# A nanobody against a DNA alkylation repair protein from Anoxynatronum

The surface this nanobody covers is mostly helical, with loop residues at its edges. One helical stretch mixes acidic and aliphatic side chains, and another presents a tyrosine among acidic and basic ones. The target is a DNA alkylation repair protein from Anoxynatronum, and the sequence used may represent just one domain of it.

Target sequence: MGKKILRCTIVPAEISLPSDILEIADILLMDQDDLVRKGYGWMLKAASEAHQQEIHDYVMKRKTEMPRTSLRYAIEKMPKELKAAAMEK

Starting nanobody sequence: QVQLVESGGGLVQAGGSLRLSCAASGFTVSTHTMYWYRQAPGKEREWVAAISGTYGITRYADSVKGRFTISRDNAKNTVYLQMNSLKPEDTAVYYCNVLYREYGRPYDDYWGQGTQVTVSA

Predicted starting complex, target first:
Amino acid sequence: MGKKILRCTIVPAEISLPSDILEIADILLMDQDDLVRKGYGWMLKAASEAHQQEIHDYVMKRKTEMPRTSLRYAIEKMPKELKAAAMEK
Amino acid sequence: QVQLVESGGGLVQAGGSLRLSCAASGFTVSTHTMYWYRQAPGKEREWVAAISGTYGITRYADSVKGRFTISRDNAKNTVYLQMNSLKPEDTAVYYCNVLYREYGRPYDDYWGQGTQVTVSA
């Protein structure tokens, strides 16, 4: 039981997952539903624990488009200096 | 180097149709989310549509749902925006956009020069 596919889905140690997460953020970026905005914002927050610089760079490049709800979730766990840079208009 | 070149804009009567093209170079469109935005004179830039890289999932702004369709032709490395049932309020410069990502490099935000769409009453 358990096809080879299940055994071949071993997740690589969190060394290069930001691209999949950013693709999800990209397609949801401008969604108008508040729950969607919160959801991908939380996803970016979770990713920032291991990939802080990459998530911050993403936010900085998209902050004029990203809804404030999503942005605030994404940066919630970042150091004060990074939060301040992202919150500046 | 990444470049985006829009074309296909023009003048059309209300109720008419246009198809915009965004020819991309320097990267493969099927590996990135591609966006259409628009900007009318004196207004802020407004998102219109997006198509995701891997599976071609599409999203639309509420104002264009049911009238506009985003698509791509991977062989031509081109993204399209089919605009049907056009209204005067669709009048704007339309821009193609990508946030270009390459592992180990800073992200780069690229915009085309835009193509004018004018919808007359």

Numbering runs sequentially along each chain, without an antibody numbering scheme. All structures and outcomes here are computed, and nothing has been measured.

In the starting model, the nanobody's CDR1 and CDR2 lie over the target's Glu23, Asp26 and Ile27, while CDR3 reaches Leu22 and the stretch from Glu54 to Arg62. Framework residues meet the target's Met30 and Glu65. A script chooses the changes, all of them in the nanobody, and each design is compared with its parent sequence, the best one up to that point.

## Design 1: p.Tyr103Glu

The CDR3 change p.Tyr103Glu is predicted to be harmless, with no real gain either. The tyrosine only grazes the target's Ser16, and the glutamate does the same. So marginal a contact probably gives the chemistry of the side chain little chance to matter. The parent sequence stays.

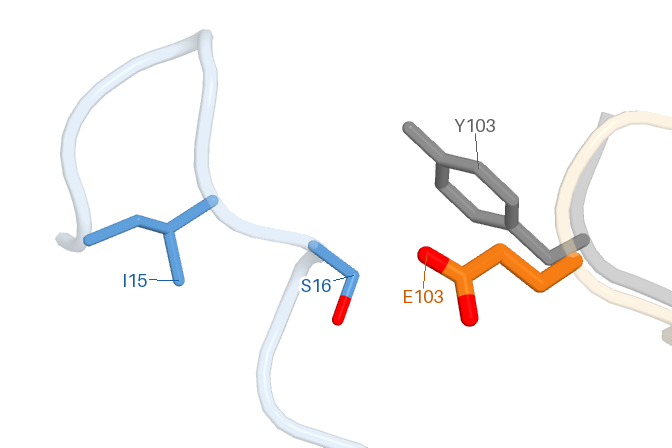
The p.Tyr103Glu change near the target's Ile15 and Ser16, with the old side chain gray, the new one orange and target residues blue. Dashes in these pictures mark polar contacts in a single prediction; the discussion ignores those that don't recur across predictions.

## Design 2: p.Thr33His

With p.Thr33His in CDR1, the modelled interface deteriorates sharply. Thr33 rests against the target's Asp26 and Ile27, whereas the histidine variant cannot be placed reliably on the target at all. A likely explanation is that a site suited to a compact threonine has no room for an imidazole ring. The change is dropped.

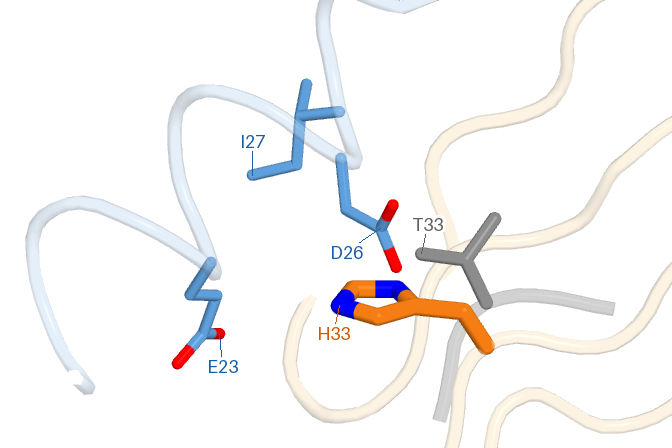
The p.Thr33His change beside the target's Glu23, Asp26 and Ile27.

## Design 3: p.Tyr35Trp

With p.Tyr35Trp, also in CDR1, the modelled interaction gets stronger. The tyrosine hydrogen bonds to the backbone of the target's Asp26 and lies against Asp26, Leu29 and Arg62. Tryptophan keeps the contacts with Asp26 and Leu29 but gives up the hydrogen bond and the contact with Arg62.

Elsewhere, three nanobody residues gain hydrogen bonds: Thr33 to the target's Asp26, Tyr37 to Glu65 and Ser52 to Glu23. Meanwhile the nanobody's Thr33, Asp62 and Arg101 lose contact with Ile27, Gln32 and Leu22, respectively. I read this as the broader indole ring seating the nanobody a little differently, to the benefit of nearby polar groups. This becomes the parent sequence.

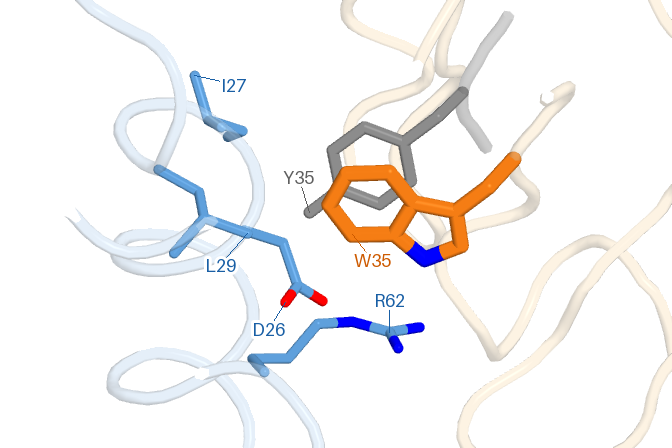
The p.Tyr35Trp change among the target's Asp26, Ile27, Leu29 and Arg62.

## Design 4: p.Ser52Arg, p.Pro106Arg and p.Tyr107Asn

Together, p.Ser52Arg, p.Pro106Arg and p.Tyr107Asn are predicted to destabilize the complex severely. In the parent sequence, Ser52 of CDR2 hydrogen bonds to the target's Glu23 and touches Ile27. In CDR3, Pro106 just brushes the target's Asp57, and Tyr107 covers Leu22, Asp57 and Tyr58.

The variant has no dependable binding mode. Arginine may be too long for the serine's place, losing proline may loosen the loop, and asparagine offers little nonpolar surface. These effects cannot be separated, and none of the changes is kept.

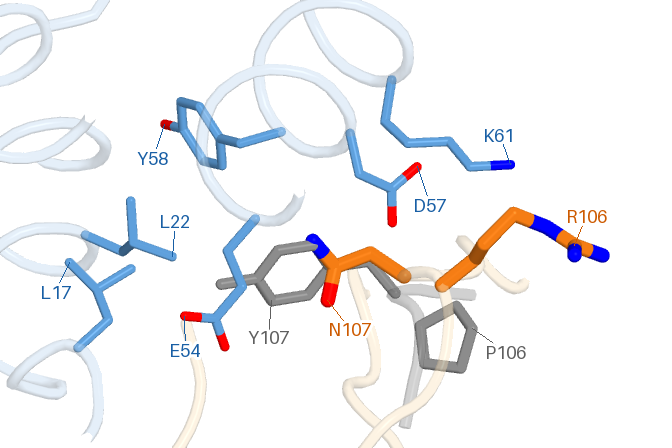
The p.Tyr107Asn and p.Pro106Arg changes, laid onto the parent's pose, near the target's Leu17, Leu22, Glu54, Asp57, Tyr58 and Lys61.

## Design 5: p.Tyr103Glu

Applied to the parent sequence that now carries Trp35, p.Tyr103Glu leaves computed binding about where it was. The tyrosine's glancing contact with the target's Ser16 gives way to no consistent contact, and the nanobody's Tyr55 comes away from Asp20. Both losses appear affordable, which suggests that these edges contribute little. The parent sequence is retained.

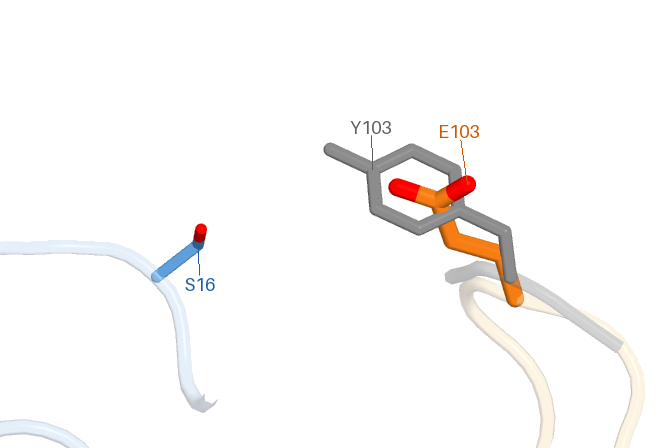
The p.Tyr103Glu change next to the target's Ser16.

## Design 6: p.Tyr107Leu

The modelled interface is essentially as good with p.Tyr107Leu as without it. Leucine maintains the tyrosine's contacts with the target's Asp57 and Tyr58 but no longer reaches Leu22. The nanobody's Arg101 gains a hydrogen bond to the backbone of Leu17 and its Asp109 meets Lys61, while its Tyr55 leaves Asp20. An aliphatic side chain can apparently stand in for the ring here, but with no advantage it is not adopted.

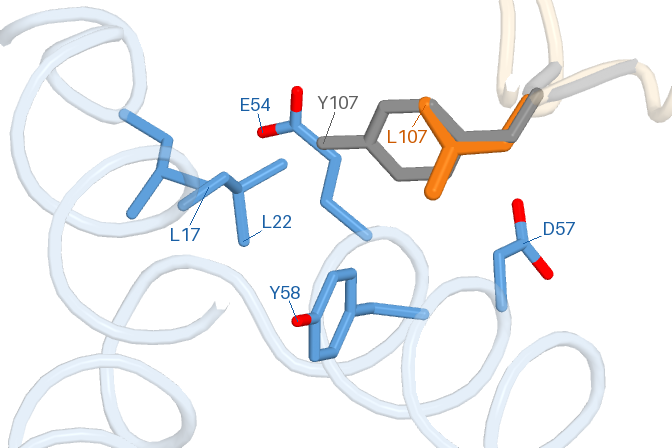
The p.Tyr107Leu change near the target's Leu17, Leu22, Glu54, Asp57 and Tyr58.

## Design 7: p.Ser52Asn, p.Ile57Val and p.Tyr107Glu

Computed binding goes down steeply when p.Ser52Asn, p.Ile57Val and p.Tyr107Glu are combined. Before the changes, Ser52 bonds to the target's Glu23, Ile57 of CDR2 leans on Ile27, and Tyr107 lies across Leu22, Asp57 and Tyr58. Afterwards, the nanobody's placement is too uncertain to read contacts from.

Glutamate at 107 would bring a negative charge close to the target's Glu54 and Asp57, which makes it a reasonable suspect. The bulkier asparagine and shorter valine could also disturb the fit around Ile27. All three are discarded.

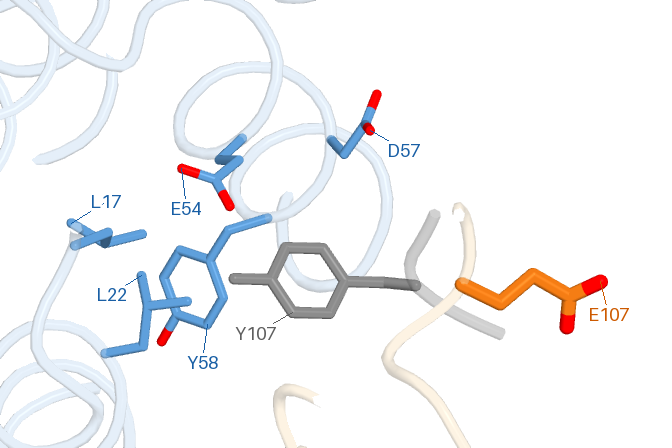
The p.Tyr107Glu change near the target's Leu17, Leu22, Glu54, Asp57 and Tyr58.

## Design 8: p.Thr33Ser, p.Tyr107Trp and p.Asp109Gly

The set p.Thr33Ser, p.Tyr107Trp and p.Asp109Gly is predicted to be very harmful. It alters Thr33, which hydrogen bonds to the target's Asp26, along with Tyr107 over Leu22, Asp57 and Tyr58, and Asp109 of CDR3, which forms a salt bridge with Arg62.

No trustworthy arrangement of the complex emerges. Serine keeps a hydroxyl but lacks threonine's methyl, tryptophan needs more room, and glycine removes a charge while adding flexibility. Any of these could contribute, and the parent sequence stands.

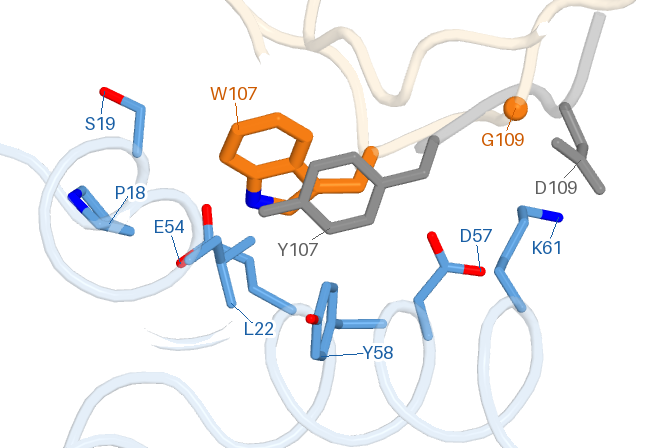
The p.Tyr107Trp and p.Asp109Gly changes with the target's Pro18, Ser19, Leu22, Glu54, Asp57, Tyr58 and Lys61.

## Design 9: p.Gly56Leu, p.Tyr103Phe and p.Asp109Ser

With p.Gly56Leu, p.Tyr103Phe and p.Asp109Ser, the modelled interaction gets much weaker. Gly56 in CDR2 and Tyr103 only skim the target's Glu23 and Ser16, respectively, while Asp109 pairs with Arg62. The variant's position on the target is unresolved.

Since position 103 tolerates glutamate, phenylalanine seems the least likely cause. Serine cannot make the salt bridge, and leucine may distort a CDR2 turn that depends on glycine's backbone freedom. The set is not carried forward.

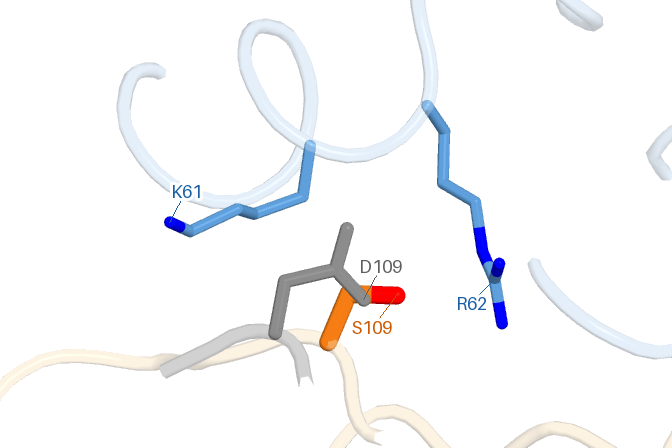
The p.Asp109Ser change near the target's Lys61 and Arg62.

## Design 10: p.Asn97Glu

The CDR3 change p.Asn97Glu is predicted to stabilize the complex. Asparagine's hydrogen bond to the target's Arg62 becomes a salt bridge, and the nanobody's Asp109 gives up its own bridge to that arginine. The nanobody's Trp35 also gains contacts with Met30 and Arg62.

The longer, charged side chain probably makes a better-placed partner for Arg62, and may help hold it against the tryptophan. Glu97 joins Trp35 in the parent sequence.

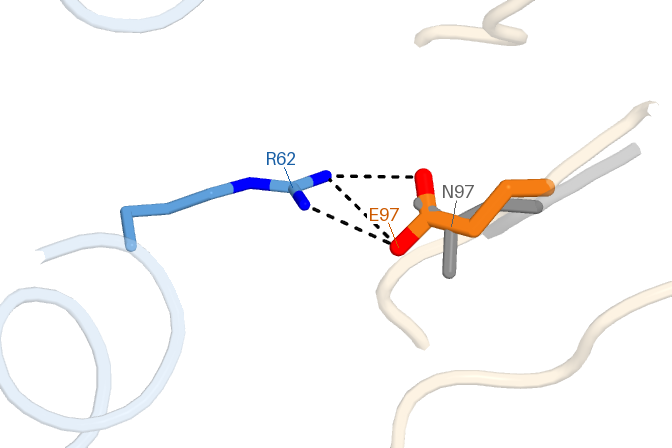
The p.Asn97Glu change facing the target's Arg62.

## Design 11: p.Tyr107Leu

On the Glu97 background, p.Tyr107Leu makes no appreciable difference to computed binding. This time leucine touches Leu22, Asp57 and Tyr58 of the target, as the tyrosine does. The nanobody's Asp62 gains a hydrogen bond to Gln32 and its Asp109 contacts Lys61, while Trp35 loses Met30. Nonpolar coverage again seems sufficient at 107, and the parent sequence keeps its tyrosine.

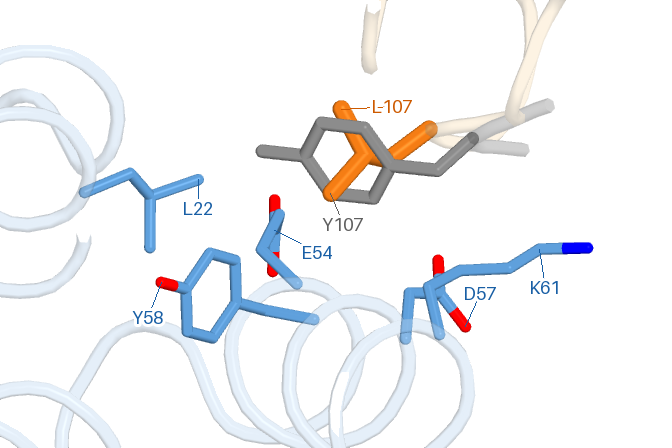
The p.Tyr107Leu change among the target's Leu22, Glu54, Asp57, Tyr58 and Lys61.

## Design 12: p.Glu97Asp, p.Leu99Ile and p.Tyr107His

The modelled interface deteriorates greatly under p.Glu97Asp, p.Leu99Ile and p.Tyr107His, all in CDR3. Aspartate preserves the salt bridge to the target's Arg62. Isoleucine keeps Leu99's contacts with Lys61 and Arg62 but misses Tyr58. Histidine retains Asp57 and makes a backbone hydrogen bond to Lys61, yet loses Leu22 and Tyr58. The nanobody's Arg101 trades a salt bridge with Glu54 for contact with Leu22.

The target's Tyr58 thus loses two partners at once, a plausible reason for the decline, though no single change can be blamed. The design is set aside.

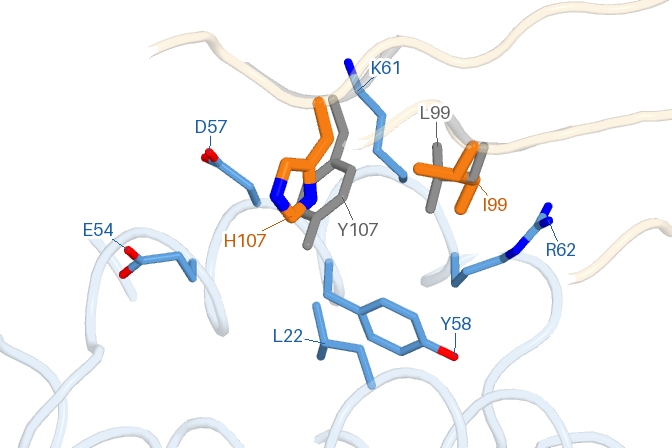
The p.Tyr107His and p.Leu99Ile changes with the target's Leu22, Glu54, Asp57, Tyr58, Lys61 and Arg62.

## Design 13: p.Tyr100Arg, p.Arg101Thr and p.Asp109Met

Computed binding goes up with the CDR3 combination p.Tyr100Arg, p.Arg101Thr and p.Asp109Met. Position 100 has no persistent contact with the target before or after. Arg101 forms a salt bridge with the target's Glu54, whereas threonine settles against Leu22. Asp109, by now paired with Lys61, becomes a methionine that lies along that lysine.

Two salt bridges are therefore exchanged for packing contacts. Exposed ion pairs often yield little because their charges are already well solvated, so covering a leucine and a lysine's aliphatic stem may be worth more. The credit belongs to the set, and all three enter the parent sequence.

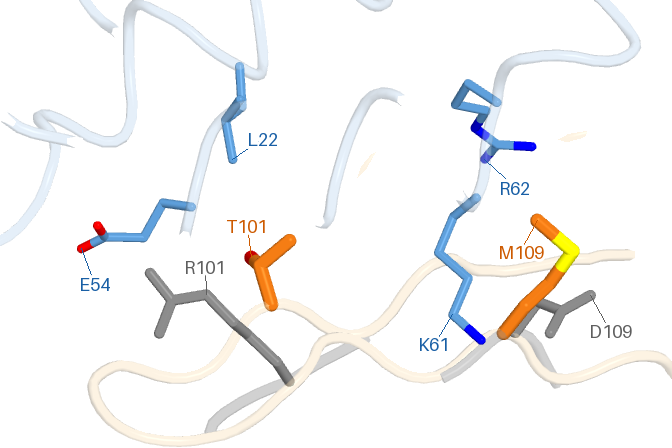
The p.Asp109Met and p.Arg101Thr changes near the target's Leu22, Glu54, Lys61 and Arg62.

## Design 14: p.Ser52Glu

On its own, p.Ser52Glu is predicted to be highly harmful. Serine hydrogen bonds to the target's Glu23 and fits against Ile27, but with glutamate the model finds no convincing placement. The change probably crowds the site while setting one carboxylate against another. Arginine and asparagine here also belonged to designs that fared badly, consistent with a size limit, although they came with other changes. Ser52 stays.

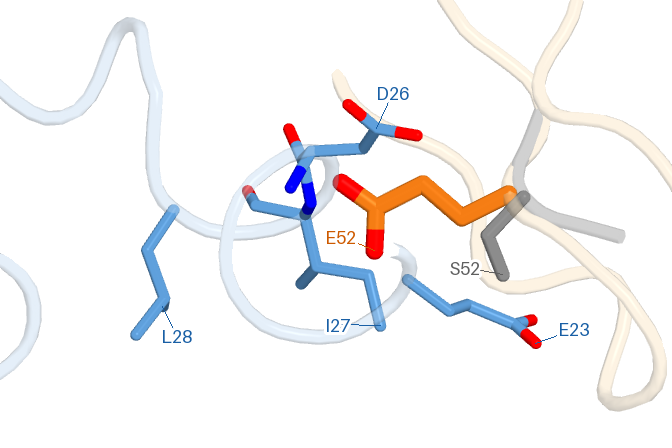
The p.Ser52Glu change, laid onto the parent's pose, beside the target's Glu23, Asp26, Ile27 and Leu28.

## Design 15: p.Tyr107His

When p.Tyr107His is made alone, the modelled interaction gets far weaker. Histidine keeps the tyrosine's contacts with the target's Glu54, Asp57 and Tyr58 and adds a hydrogen bond to the Glu54 backbone, but loses Leu22. The nanobody's Tyr103 picks up Pro18.

The contacts alone do not explain so large a drop, since leucine loses Leu22 without penalty in design 6. The likelier distinction is polarity: tyrosine and leucine both offer a substantial hydrophobic surface that imidazole lacks. The change is rejected.

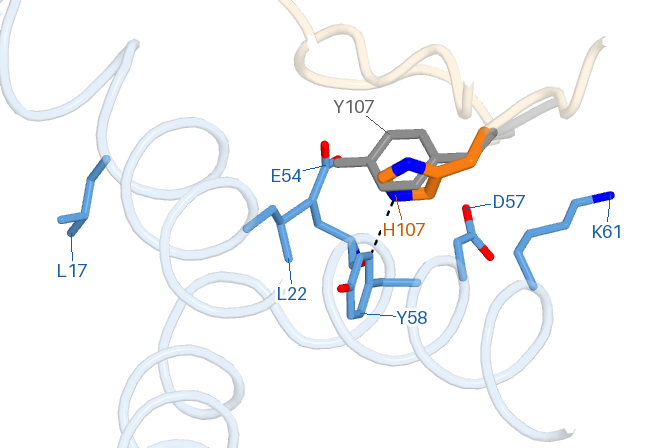
The p.Tyr107His change near the target's Leu17, Leu22, Glu54, Asp57, Tyr58 and Lys61.

## Design 16: p.Trp35Glu, p.Leu99Asp and p.Asp108Val

Combining p.Trp35Glu, p.Leu99Asp and p.Asp108Val is predicted to destabilize the complex drastically. Trp35 spans the target's Asp26, Leu29, Met30 and Arg62, Leu99 sits against Tyr58, Lys61 and Arg62, and Asp108 of CDR3 scarcely reaches Lys61. The variant yields no reliable docked structure.

Replacing two well-enclosed hydrophobic side chains with carboxylates probably costs both packing and desolvation, even with basic residues nearby. Valine's share is unknown. The parent sequence is unchanged.

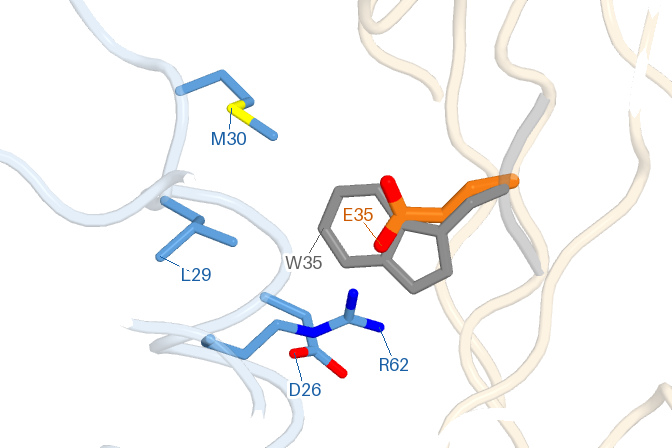
The p.Trp35Glu change, laid onto the parent's pose, among the target's Asp26, Leu29, Met30 and Arg62.

## The resulting nanobody

The best overall is design 13, carrying p.Tyr35Trp, p.Asn97Glu, p.Tyr100Arg, p.Arg101Thr and p.Asp109Met. Its predicted binding is far better than that of the starting nanobody, and its interface is modelled with confidence.

Final nanobody sequence: QVQLVESGGGLVQAGGSLRLSCAASGFTVSTHTMWWYRQAPGKEREWVAAISGTYGITRYADSVKGRFTISRDNAKNTVYLQMNSLKPEDTAVYYCEVLRTEYGRPYDMYWGQGTQVTVSA

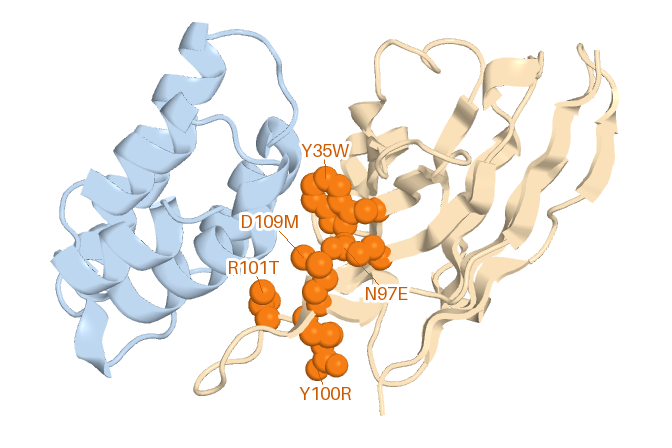
The whole final complex, with the target pale blue, the nanobody pale orange and the side chains that differ from the start as orange spheres.

## What this target wants from a binder

The predictions favor a hydrophobic center with a well-placed counter-charge. Tryptophan at nanobody position 35 covers the target's Leu29 and Met30, and glutamate at 97 pairs with Arg62, each supported by a single-change design. Leu99 and Tyr107 cover the target's Tyr58. Leucine serves about as well at 107, while histidine is strongly disfavored. Thr101 against Leu22 and Met109 against Lys61 are favored as part of a set with Arg100, so salt bridges from 101 and 109 appear dispensable.

Facing the target's Glu23 and Asp26, the models favor small hydroxyl side chains, Ser52 and Thr33, backed by hydrogen bonds from the nanobody's Gly53, Thr54 and Tyr55. The nanobody's Ile57 and Arg59 flank Ile27, and its Tyr37 and Trp47 meet Glu65 and Met30, though none of these is tested alone. Position 103, at the rim, accepts either tyrosine or glutamate.

The predictions argue against added bulk at 33 or 52, an acid opposite the target's Glu23, and a small polar side chain at 107. More tentatively, because the evidence comes from combined changes, they also argue against putting charges in place of the hydrophobic residues at 35 and 99.